The target was a Bacteroidota protein containing an Activator of Hsp90 ATPase homologue 1/2-like C-terminal domain. The site considered here consisted mostly of loops, with short stretches of strand and helix, and mixed aromatic, aliphatic and charged side chains.

Target sequence: MYQSNSRTLPLNPKTKKSNVFKTPIIMSDNKQFDHSKFTVKSIVDTKIPDVYELWTTPAGLEKWFLRKAEFVKPDGTFRKSNEHIEEGDTYRWLWHGYPDKVVEHGKILKLNGKNELKFTFGKAGTVTVKIGIEENTTIITLTQEDIPPVEESVINYHVECKTGWTFYLANLNSFVQGGVDLRNKNQKLNLE

Starting minibinder, 63 residues: MSEQLMQRFEAAMEAGPAAMDFFMKEVARPGVDEDDPDEVEFAEAMKRRDYDAMMRIVERQMQ

In silico complex, binder last:
């Protein structure tokens, strides 16, 4: 519920409103809510190289995630639509359902050419994507971290980004299975 | 119109969809001053998702 910025977290088990105290074990076992990061895991039912390409080309990103995925090389030239992005590229992203004035900027920090990439996500921290196999199934593990520790950033970046990534990863899996595109493309709709 | 409200809107425009969605839900909606015609106009543009109108309202305040 409420918590001191420099103190303990409150909410509670034994009590909350109902019980006015907490025990050390409950606080330790109730993983304290880490506002600075989150992880989302999702099935993406295709081969790792296909998923990697969908994440690492402008055209790939536009199929499931972005309306426009512009990437600029360190030398100032644009990545071609089917060209793989590289470490040091900067990006400008536009979104379906939003006008061109709503924009995300960032930078590709690291990628390994096969199953991992890391990028800044505007002012919302950094995102690491790892693509692997679990139980013969392709799994994306997405971690966003370094979310700024101020109240507004915790609410808008932790909550909203986790919600958004969960949706987009589901859309990615729909796309790779030949399903419908779930993205809202009408910026006049308020889906709240 | 509150200067803080205008600055937060402009910041959200530059911070992408997550920040804009938060602004629309949590910052602007509960804080509309119904006695301020500019804030009423801003809220009506927001209901329509008319970003151009919202930005024009903010811009005329900063002039």
């Amino acid at each position: 519920m409420y918590q001191s910025n420099s103190r303990t977290l409150p909410l509670n088990p034994k009590t909350k409103k109902s019980n006015v105290f907490k025990t050390p074990i409950i606080m330790s076992d109730n993983k304290q809510f880490d506002h600075s990061k989150f992880t989302v895991k999702s099935i993406v039912d295709t081969k790792i190289p296909d998923v990697y390409e969908l994440w690492t080309t402008p055209a790939g990103l536009e199929k499931w995630f972005l309306r426009k995925a512009e990437f600029v090389k360190p030398d100032g030239t644009f990545r071609k639509s089917n060209e793989h992005i590289e470490e040091g590229d900067t990006y400008r992203w536009l979104w379906h359902g939003y006008p061109d004035k709503v924009v995300e900027h960032g930078k590709i920090l690291k990628l390994n050419g096969k199953n991992e990439l890391k990028f800044t996500f505007g002012k919302a921290g950094t995102v690491t994507v790892k693509i692997g196999i679990e139980e013969n199934t392709t799994i994306i593990t997405l971690t966003q971290e370094d979310i700024p520790p101020v109240e507004e950033s915790v609410i808008n970046y932790h909550v909203e980004c986790k919600t958004g990534w969960t949706f987009y990863l589901a859309n990615l899996n729909s796309f790779v299975q030949g399903g419908v595109d779930l993205r809202n493309k009408n910026q006049k709709l308020n889906l709240e | 119109m509150s200067e803080q409200l205008m600055q937060r809107f402009e910041a959200a425009m530059e911070a992408g969809p997550a920040a804009m969605d938060f602004f629309m839900k949590e910052v602007a909606r509960p804080g509309v001053d119904e006695d301020d015609p500019d804030e009423v106009e801003f809220a009506e543009a927001m209901k329509r998702r008319d970003y151009d109108a919202m930005m024009r309202i903010v811009e005329r305040q900063m002039q």

Every structure and outcome described here was predicted by computation rather than measured. Each variant was made from, and compared with, the parent sequence, meaning the best design up to that point. The first parent was the starting design, which could not be placed reliably on the target.

Variant 1 carried Gly16Asn/Pro17Met/Ala18Arg, and the modelled interface deteriorated. The substitutions put larger side chains where a binder loop entered helix 2. Losing glycine and proline may have disturbed that turn, but neither design had a dependable pose from which to read contacts.

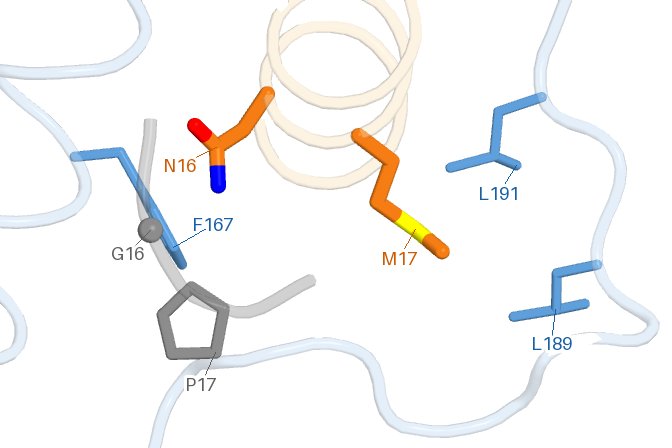
Pro17Met and Gly16Asn are shown near target Phe167, Leu189 and Leu191, with old side chains in gray, new ones in orange and target residues in blue. Only one of the repeated predictions is pictured each time, with dashes for its possible hydrogen bonds; a bond that most other predictions lack is treated as absent in the text.

With Glu14Met/Ala15Arg/Asp52Glu, variant 2, the modelled interface also deteriorated. Binder helix 1 lost an acid and gained a base, while an acid in helix 4 grew longer. Placement remained uncertain, so no contact explained the result.

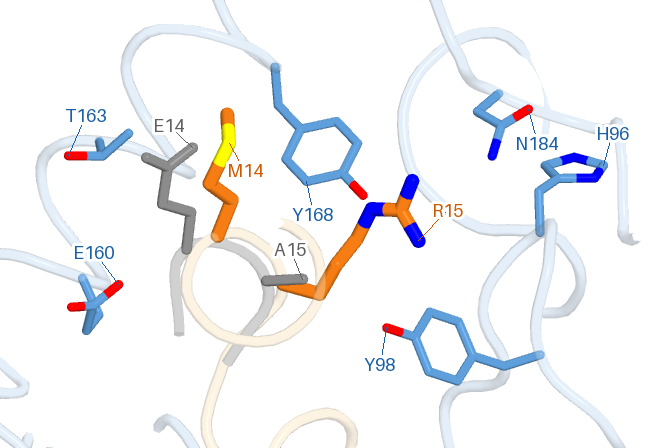
Ala15Arg and Glu14Met appear with target residues including His96, Tyr98 and Glu160.

Variant 3 introduced Met13Tyr/Glu14Phe/Ala18Tyr, and the modelled interface deteriorated. Aromatic rings can bury considerable surface, but adding three across binder helices 1 and 2 produced no settled binding mode.

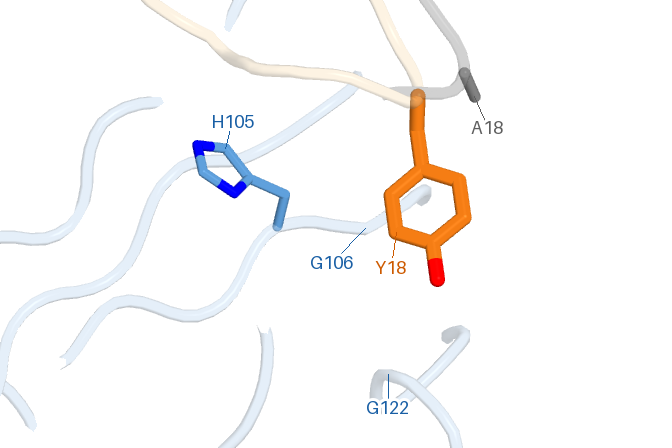
Ala18Tyr is shown beside target His105, Gly106 and Gly122.

Pro17Leu/Phe22Gly/Tyr51Phe made the modelled interface deteriorate in variant 4. Binder helix 2 lost its proline and traded a ring for glycine, which generally destabilizes helices, while helix 4 lost a hydroxyl. Without a credible pose, the cause stayed open.

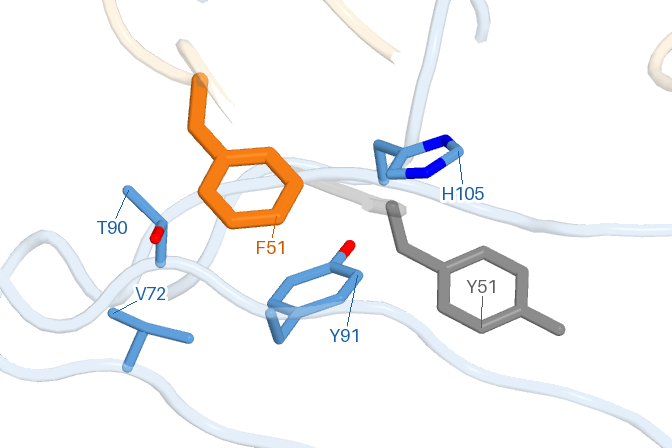
Tyr51Phe is drawn with target Val72, Thr90, Tyr91 and His105.

In variant 5, Gly16Asn/Phe22Asn/Asp52Tyr, the modelled interface deteriorated. Amides replaced the binder's loop glycine and a helix 2 ring, and tyrosine replaced a helix 4 acid. The binder again found no definite position.

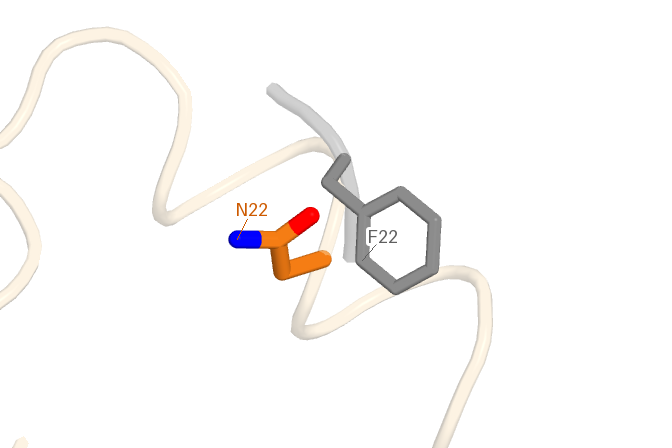
Phe22Asn is shown with no target residue close enough to draw.

Variant 6 combined Phe22Met/Arg48Asn/Tyr51Glu, and its modelled interface deteriorated. The binder gave up two rings and became more negative across helices 3 and 4, but its placement was too doubtful to connect either change to the outcome.

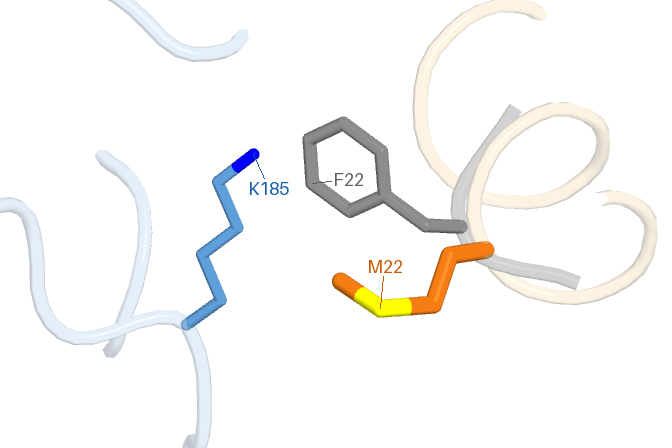
Phe22Met appears near target Lys185.

Ser2Asn/Arg48Lys/Met54Ala, variant 7, likewise caused the modelled interface to deteriorate. The substitutions near the binder's amino terminus and in helix 3 were conservative, whereas the third shortened a hydrophobic side chain in helix 4. No trustworthy contacts emerged, and the starting design remained the parent sequence.

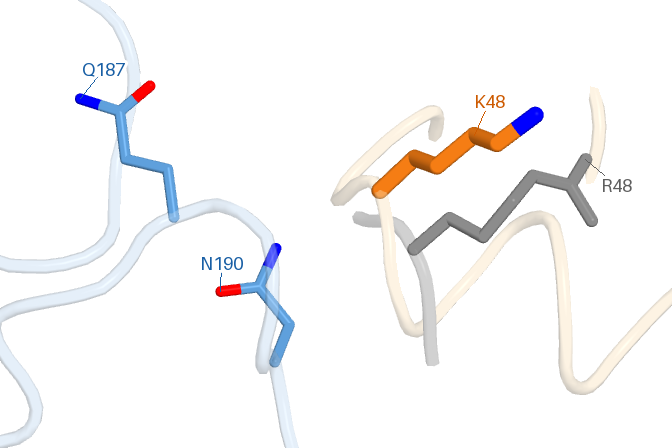
Arg48Lys is shown with target Gln187 and Asn190.

Variant 8 carried Ala15Asn/Asp21Asn/Tyr51Phe, and the modelled interface improved. The binder now adopted a well-defined pose. Its Asn15, in helix 1, lay against target Lys123; Asn21, in helix 2, hydrogen-bonded to target Glu192; and Phe51, in helix 4, rested on target Tyr98 and Pro99.

The amide at position 21 plausibly replaced repulsion between two acids with a hydrogen bond, and phenylalanine seemed suited to the nonpolar rings beside it. No substitution was isolated, however, and Tyr51Phe had not been enough in the context of variant 4. All three passed into the new parent sequence.

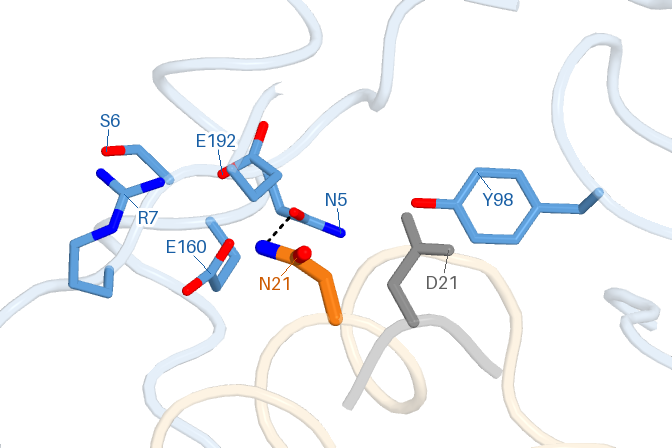
Asp21Asn is drawn among target residues including Tyr98, Glu160 and Glu192.

With Ala18Asp/Phe22His/Arg49Gln, variant 9, the modelled interface deteriorated sharply, and the pose became unreliable. In the parent, binder Ala18 had touched target Tyr157, and binder Phe22 had sat against target Pro10, Val154 and Ile155. Arg49, in a binder loop, had hydrogen-bonded to the backbone of target Gly97, Gln187 and Leu189 while lying along target residues 187 to 190. More polar groups probably suited the hydrophobic contacts poorly, and glutamine lacked arginine's reach and array of donors.

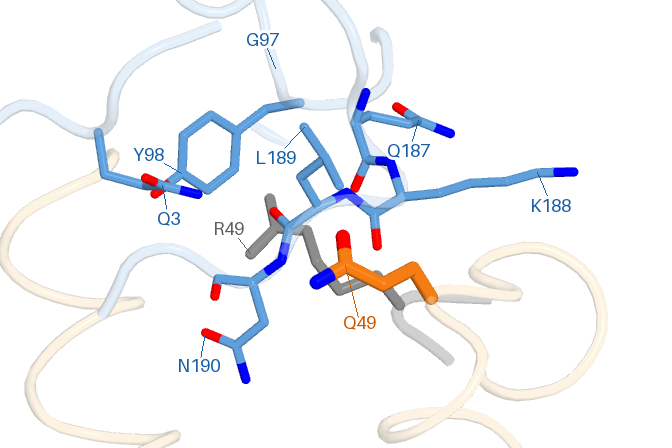
Arg49Gln is shown with target Gly97, Tyr98 and the stretch from Gln187 to Asn190.

Variant 10, Phe22Tyr/Glu26Tyr/Arg48Gln, brought a large deterioration of the modelled interface and left no clear pose. Binder Glu26 had made no consistent contact, and binder Arg48 had only grazed target Lys188. A hydroxyl at position 22 may have fitted badly near target Val154 and Ile155, although the other substitutions could also have contributed.

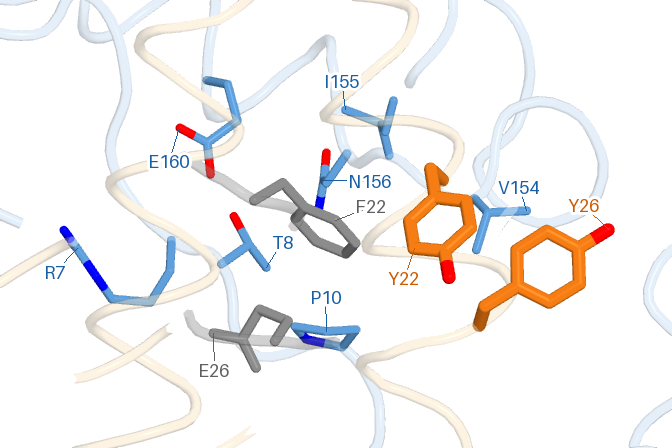
Phe22Tyr and Glu26Tyr appear with target residues including Pro10, Val154 and Ile155.

Variant 11 introduced Asn15Met/Phe22Leu/Glu26Asn, and the modelled interface deteriorated greatly. The contacts of binder Asn15 with target Lys123 and of binder Phe22 with its hydrophobic patch had no reliable replacements. Keeping position 22 nonpolar was therefore insufficient in this combination.

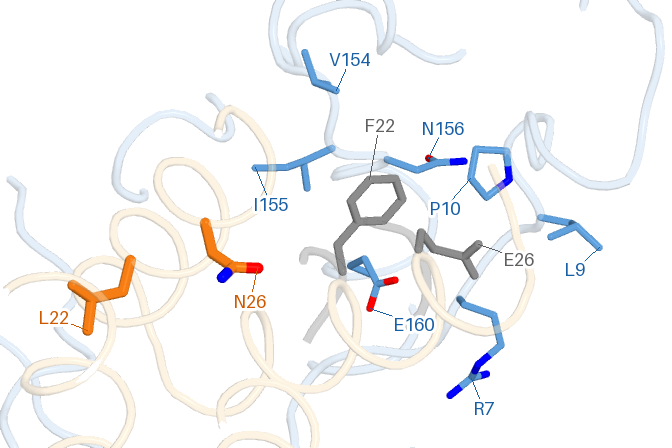
Phe22Leu and Glu26Asn are drawn near target Pro10, Val154, Ile155 and Glu160.

Under Ala19Val/Glu26Asp/Arg49Gln, variant 12, the modelled interface deteriorated severely, with placement again uncertain. Binder Ala19 had lightly brushed target Ile155 and Tyr157, where a branched valine might have been crowded. As in variant 9, losing the bonds from Arg49 to the target backbone was another plausible cause.

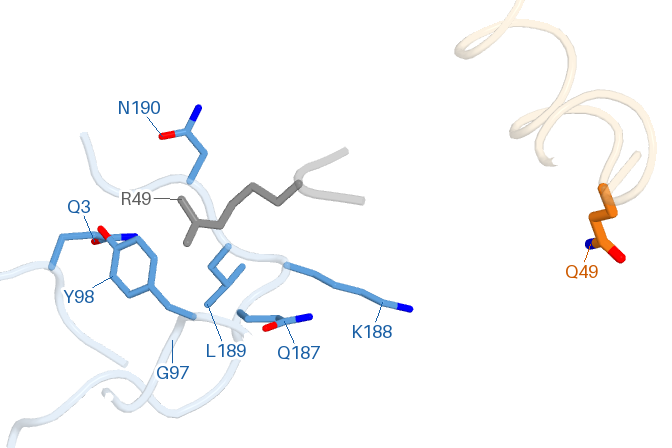
Arg49Gln appears beside target Gly97, Gln187, Lys188 and Leu189.

Variant 13 carried Glu14Ala/Glu26Arg/Arg49Met, and the modelled interface deteriorated markedly. No dependable pose remained. Binder Glu14 had made only glancing contact with target Val103 and His105, and Glu26 none that persisted. That made position 49 the likeliest explanation, since a methionine side chain could not donate arginine's hydrogen bonds.

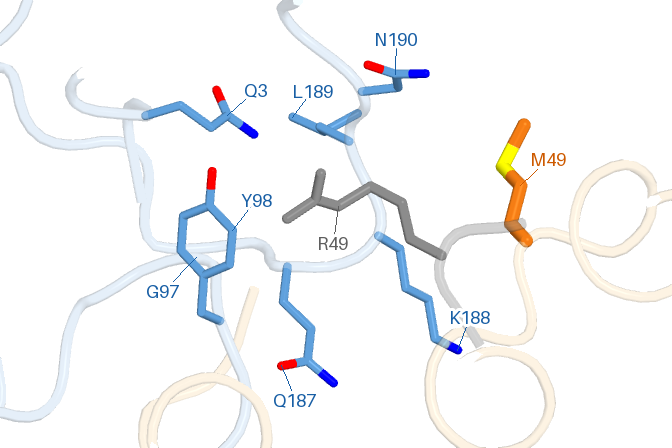
Arg49Met is shown with target Gly97 and residues Gln187 to Asn190.

Asn15Asp/Asn21Asp/Phe22Met, variant 14, made the modelled interface deteriorate steeply, and the defined pose was lost. The binder amides that had met target Lys123 and Glu192 both became acids, and the ring beside target Ile155 became a flexible chain. Restoring a negative charge opposite Glu192 was probably unfavorable. Variant 8 remained the parent sequence.

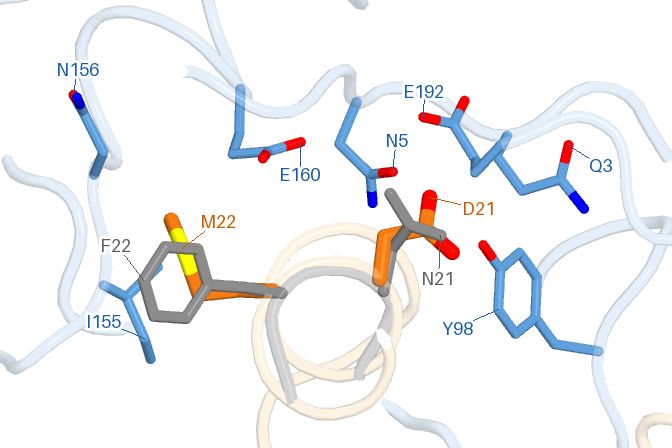
Asn21Asp and Phe22Met are drawn with target residues including Tyr98, Ile155, Glu160 and Glu192.

In variant 15, Phe22Met/Met55Ser/Met62Lys, the modelled interface improved. The pose shifted: where binder Phe22 had contacted target Pro10, Val154 and Ile155, Met22 lay against Ile155, Asn156, Tyr157 and Glu160. In binder helix 4, Ser55 only skimmed target Lys101, which Met55 had leaned on, and position 62 had no lasting contact before or after. Binder Ala19 also settled against target Tyr157, and binder Asp52 gained a salt bridge with Lys101.

Methionine's flexibility may have let helix 2 seat differently. Yet Phe22Met had also appeared in variants 6 and 14, both with aspartate at position 21, so any benefit seemed to depend on context. All three substitutions were carried forward.

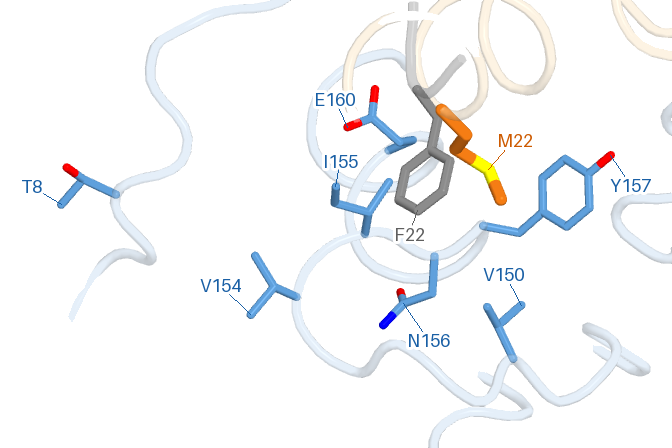
Phe22Met is shown among target Val154, Ile155, Asn156, Tyr157 and Glu160.

Variant 16 introduced Glu14Lys/Met20Leu/Glu26Gln, and the modelled interface deteriorated sharply, leaving no secure placement. In the parent, binder Met20 had contacted target Val102, binder Glu26 had grazed target Ile155, and binder Glu14 had brushed target Val103 and His105. These modest contacts did not readily explain so large a loss.

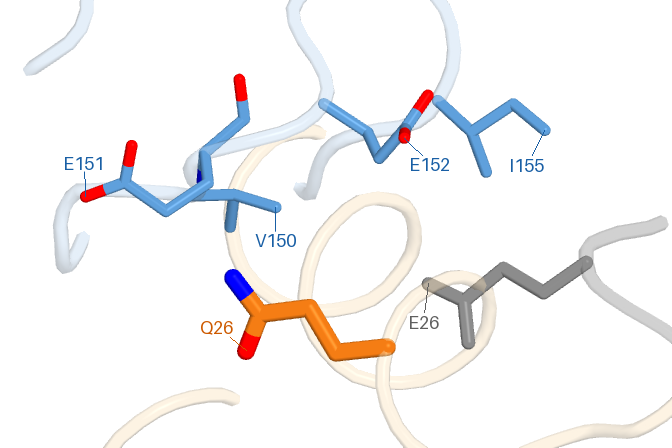
Glu26Gln appears with target Val150, Glu151, Glu152 and Ile155.

Variant 17 introduced Met20Leu/Glu26Gln/Pro30Asp, all in helix 2, and the modelled interface improved greatly. Binder Leu20 kept the contact with target Val102 and added Tyr98, while binder Gln26 now rested against target Ile155. Position 30 made no persistent contact in either form. Binder Met13 and Pro17 also gained contacts with Val102, and the variant became the parent sequence.

Branched leucine plausibly filled the hydrophobic patch better, and neutral glutamine may have suited isoleucine better than an acid did. Both were present in variant 16, however, so the difference lay in Glu14Lys, Pro30Asp or both. Lysine might have been unfavorable near a target surface bearing Lys101 and Lys123, or removing proline might have relaxed helix 2.

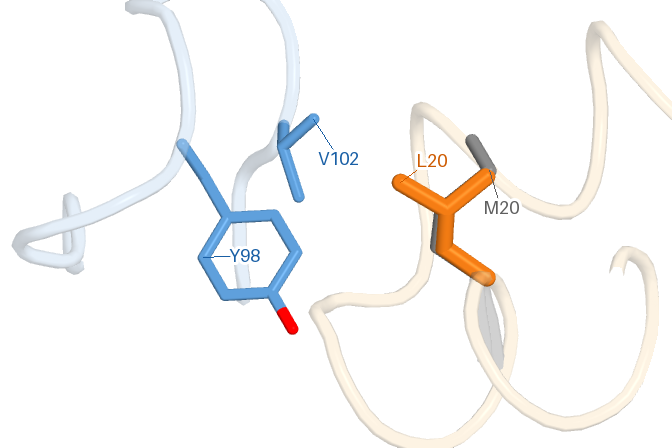
Met20Leu is drawn beside target Tyr98 and Val102.

Variant 17 was the best design overall, with a confidently modelled interface greatly improved over the start. It carried Ala15Asn/Met20Leu/Asp21Asn/Phe22Met/Glu26Gln/Pro30Asp/Tyr51Phe/Met55Ser/Met62Lys.

Final sequence: MSEQLMQRFEAAMENGPAALNMFMKQVARDGVDEDDPDEVEFAEAMKRRDFDAMSRIVERQKQ

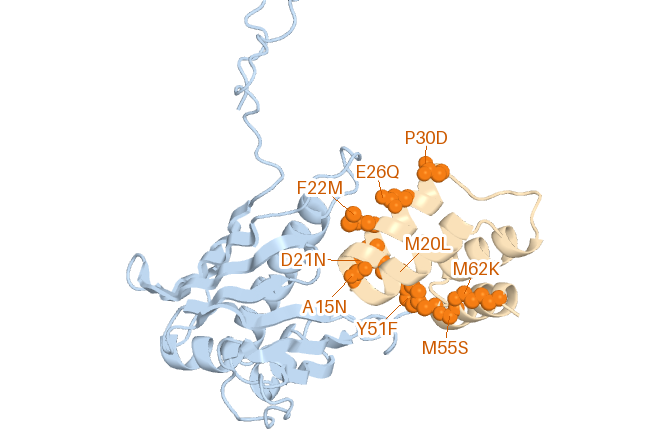
The whole final complex is shown with the target in pale blue, the binder in pale orange and side chains that differ from the start as orange spheres.

Against this target, the predictions favored nonpolar cover for the patch formed by Trp95, Tyr98, Pro99 and Val102, supplied by binder Met13, Pro17, Leu20 and Phe51. Alongside it, binder Met13 and Gly16 made backbone hydrogen bonds with target Val103, and binder Asn15 met target Lys123. Around target Ile155 and Tyr157, the favored binder offered small alanines at 18 and 19, a flexible methionine at 22 and a neutral glutamine at 26.

The predictions also favored complementary polar groups. Binder Asn21 ended up hydrogen-bonded to target Tyr98 while touching Glu192. Binder Lys25 formed salt bridges with target Glu160 and Glu192, binder Arg29 paired with target Glu152, and binder Arg49 bonded to the backbone of target Gln187 and Leu189.

The changes to avoid in the binder appeared to be an acid at 21, loss of arginine at 49, polar residues at 22, larger side chains at 18 or 19, and possibly lysine at 14. Each was tested only alongside other substitutions, so these remained inferences about predicted binding.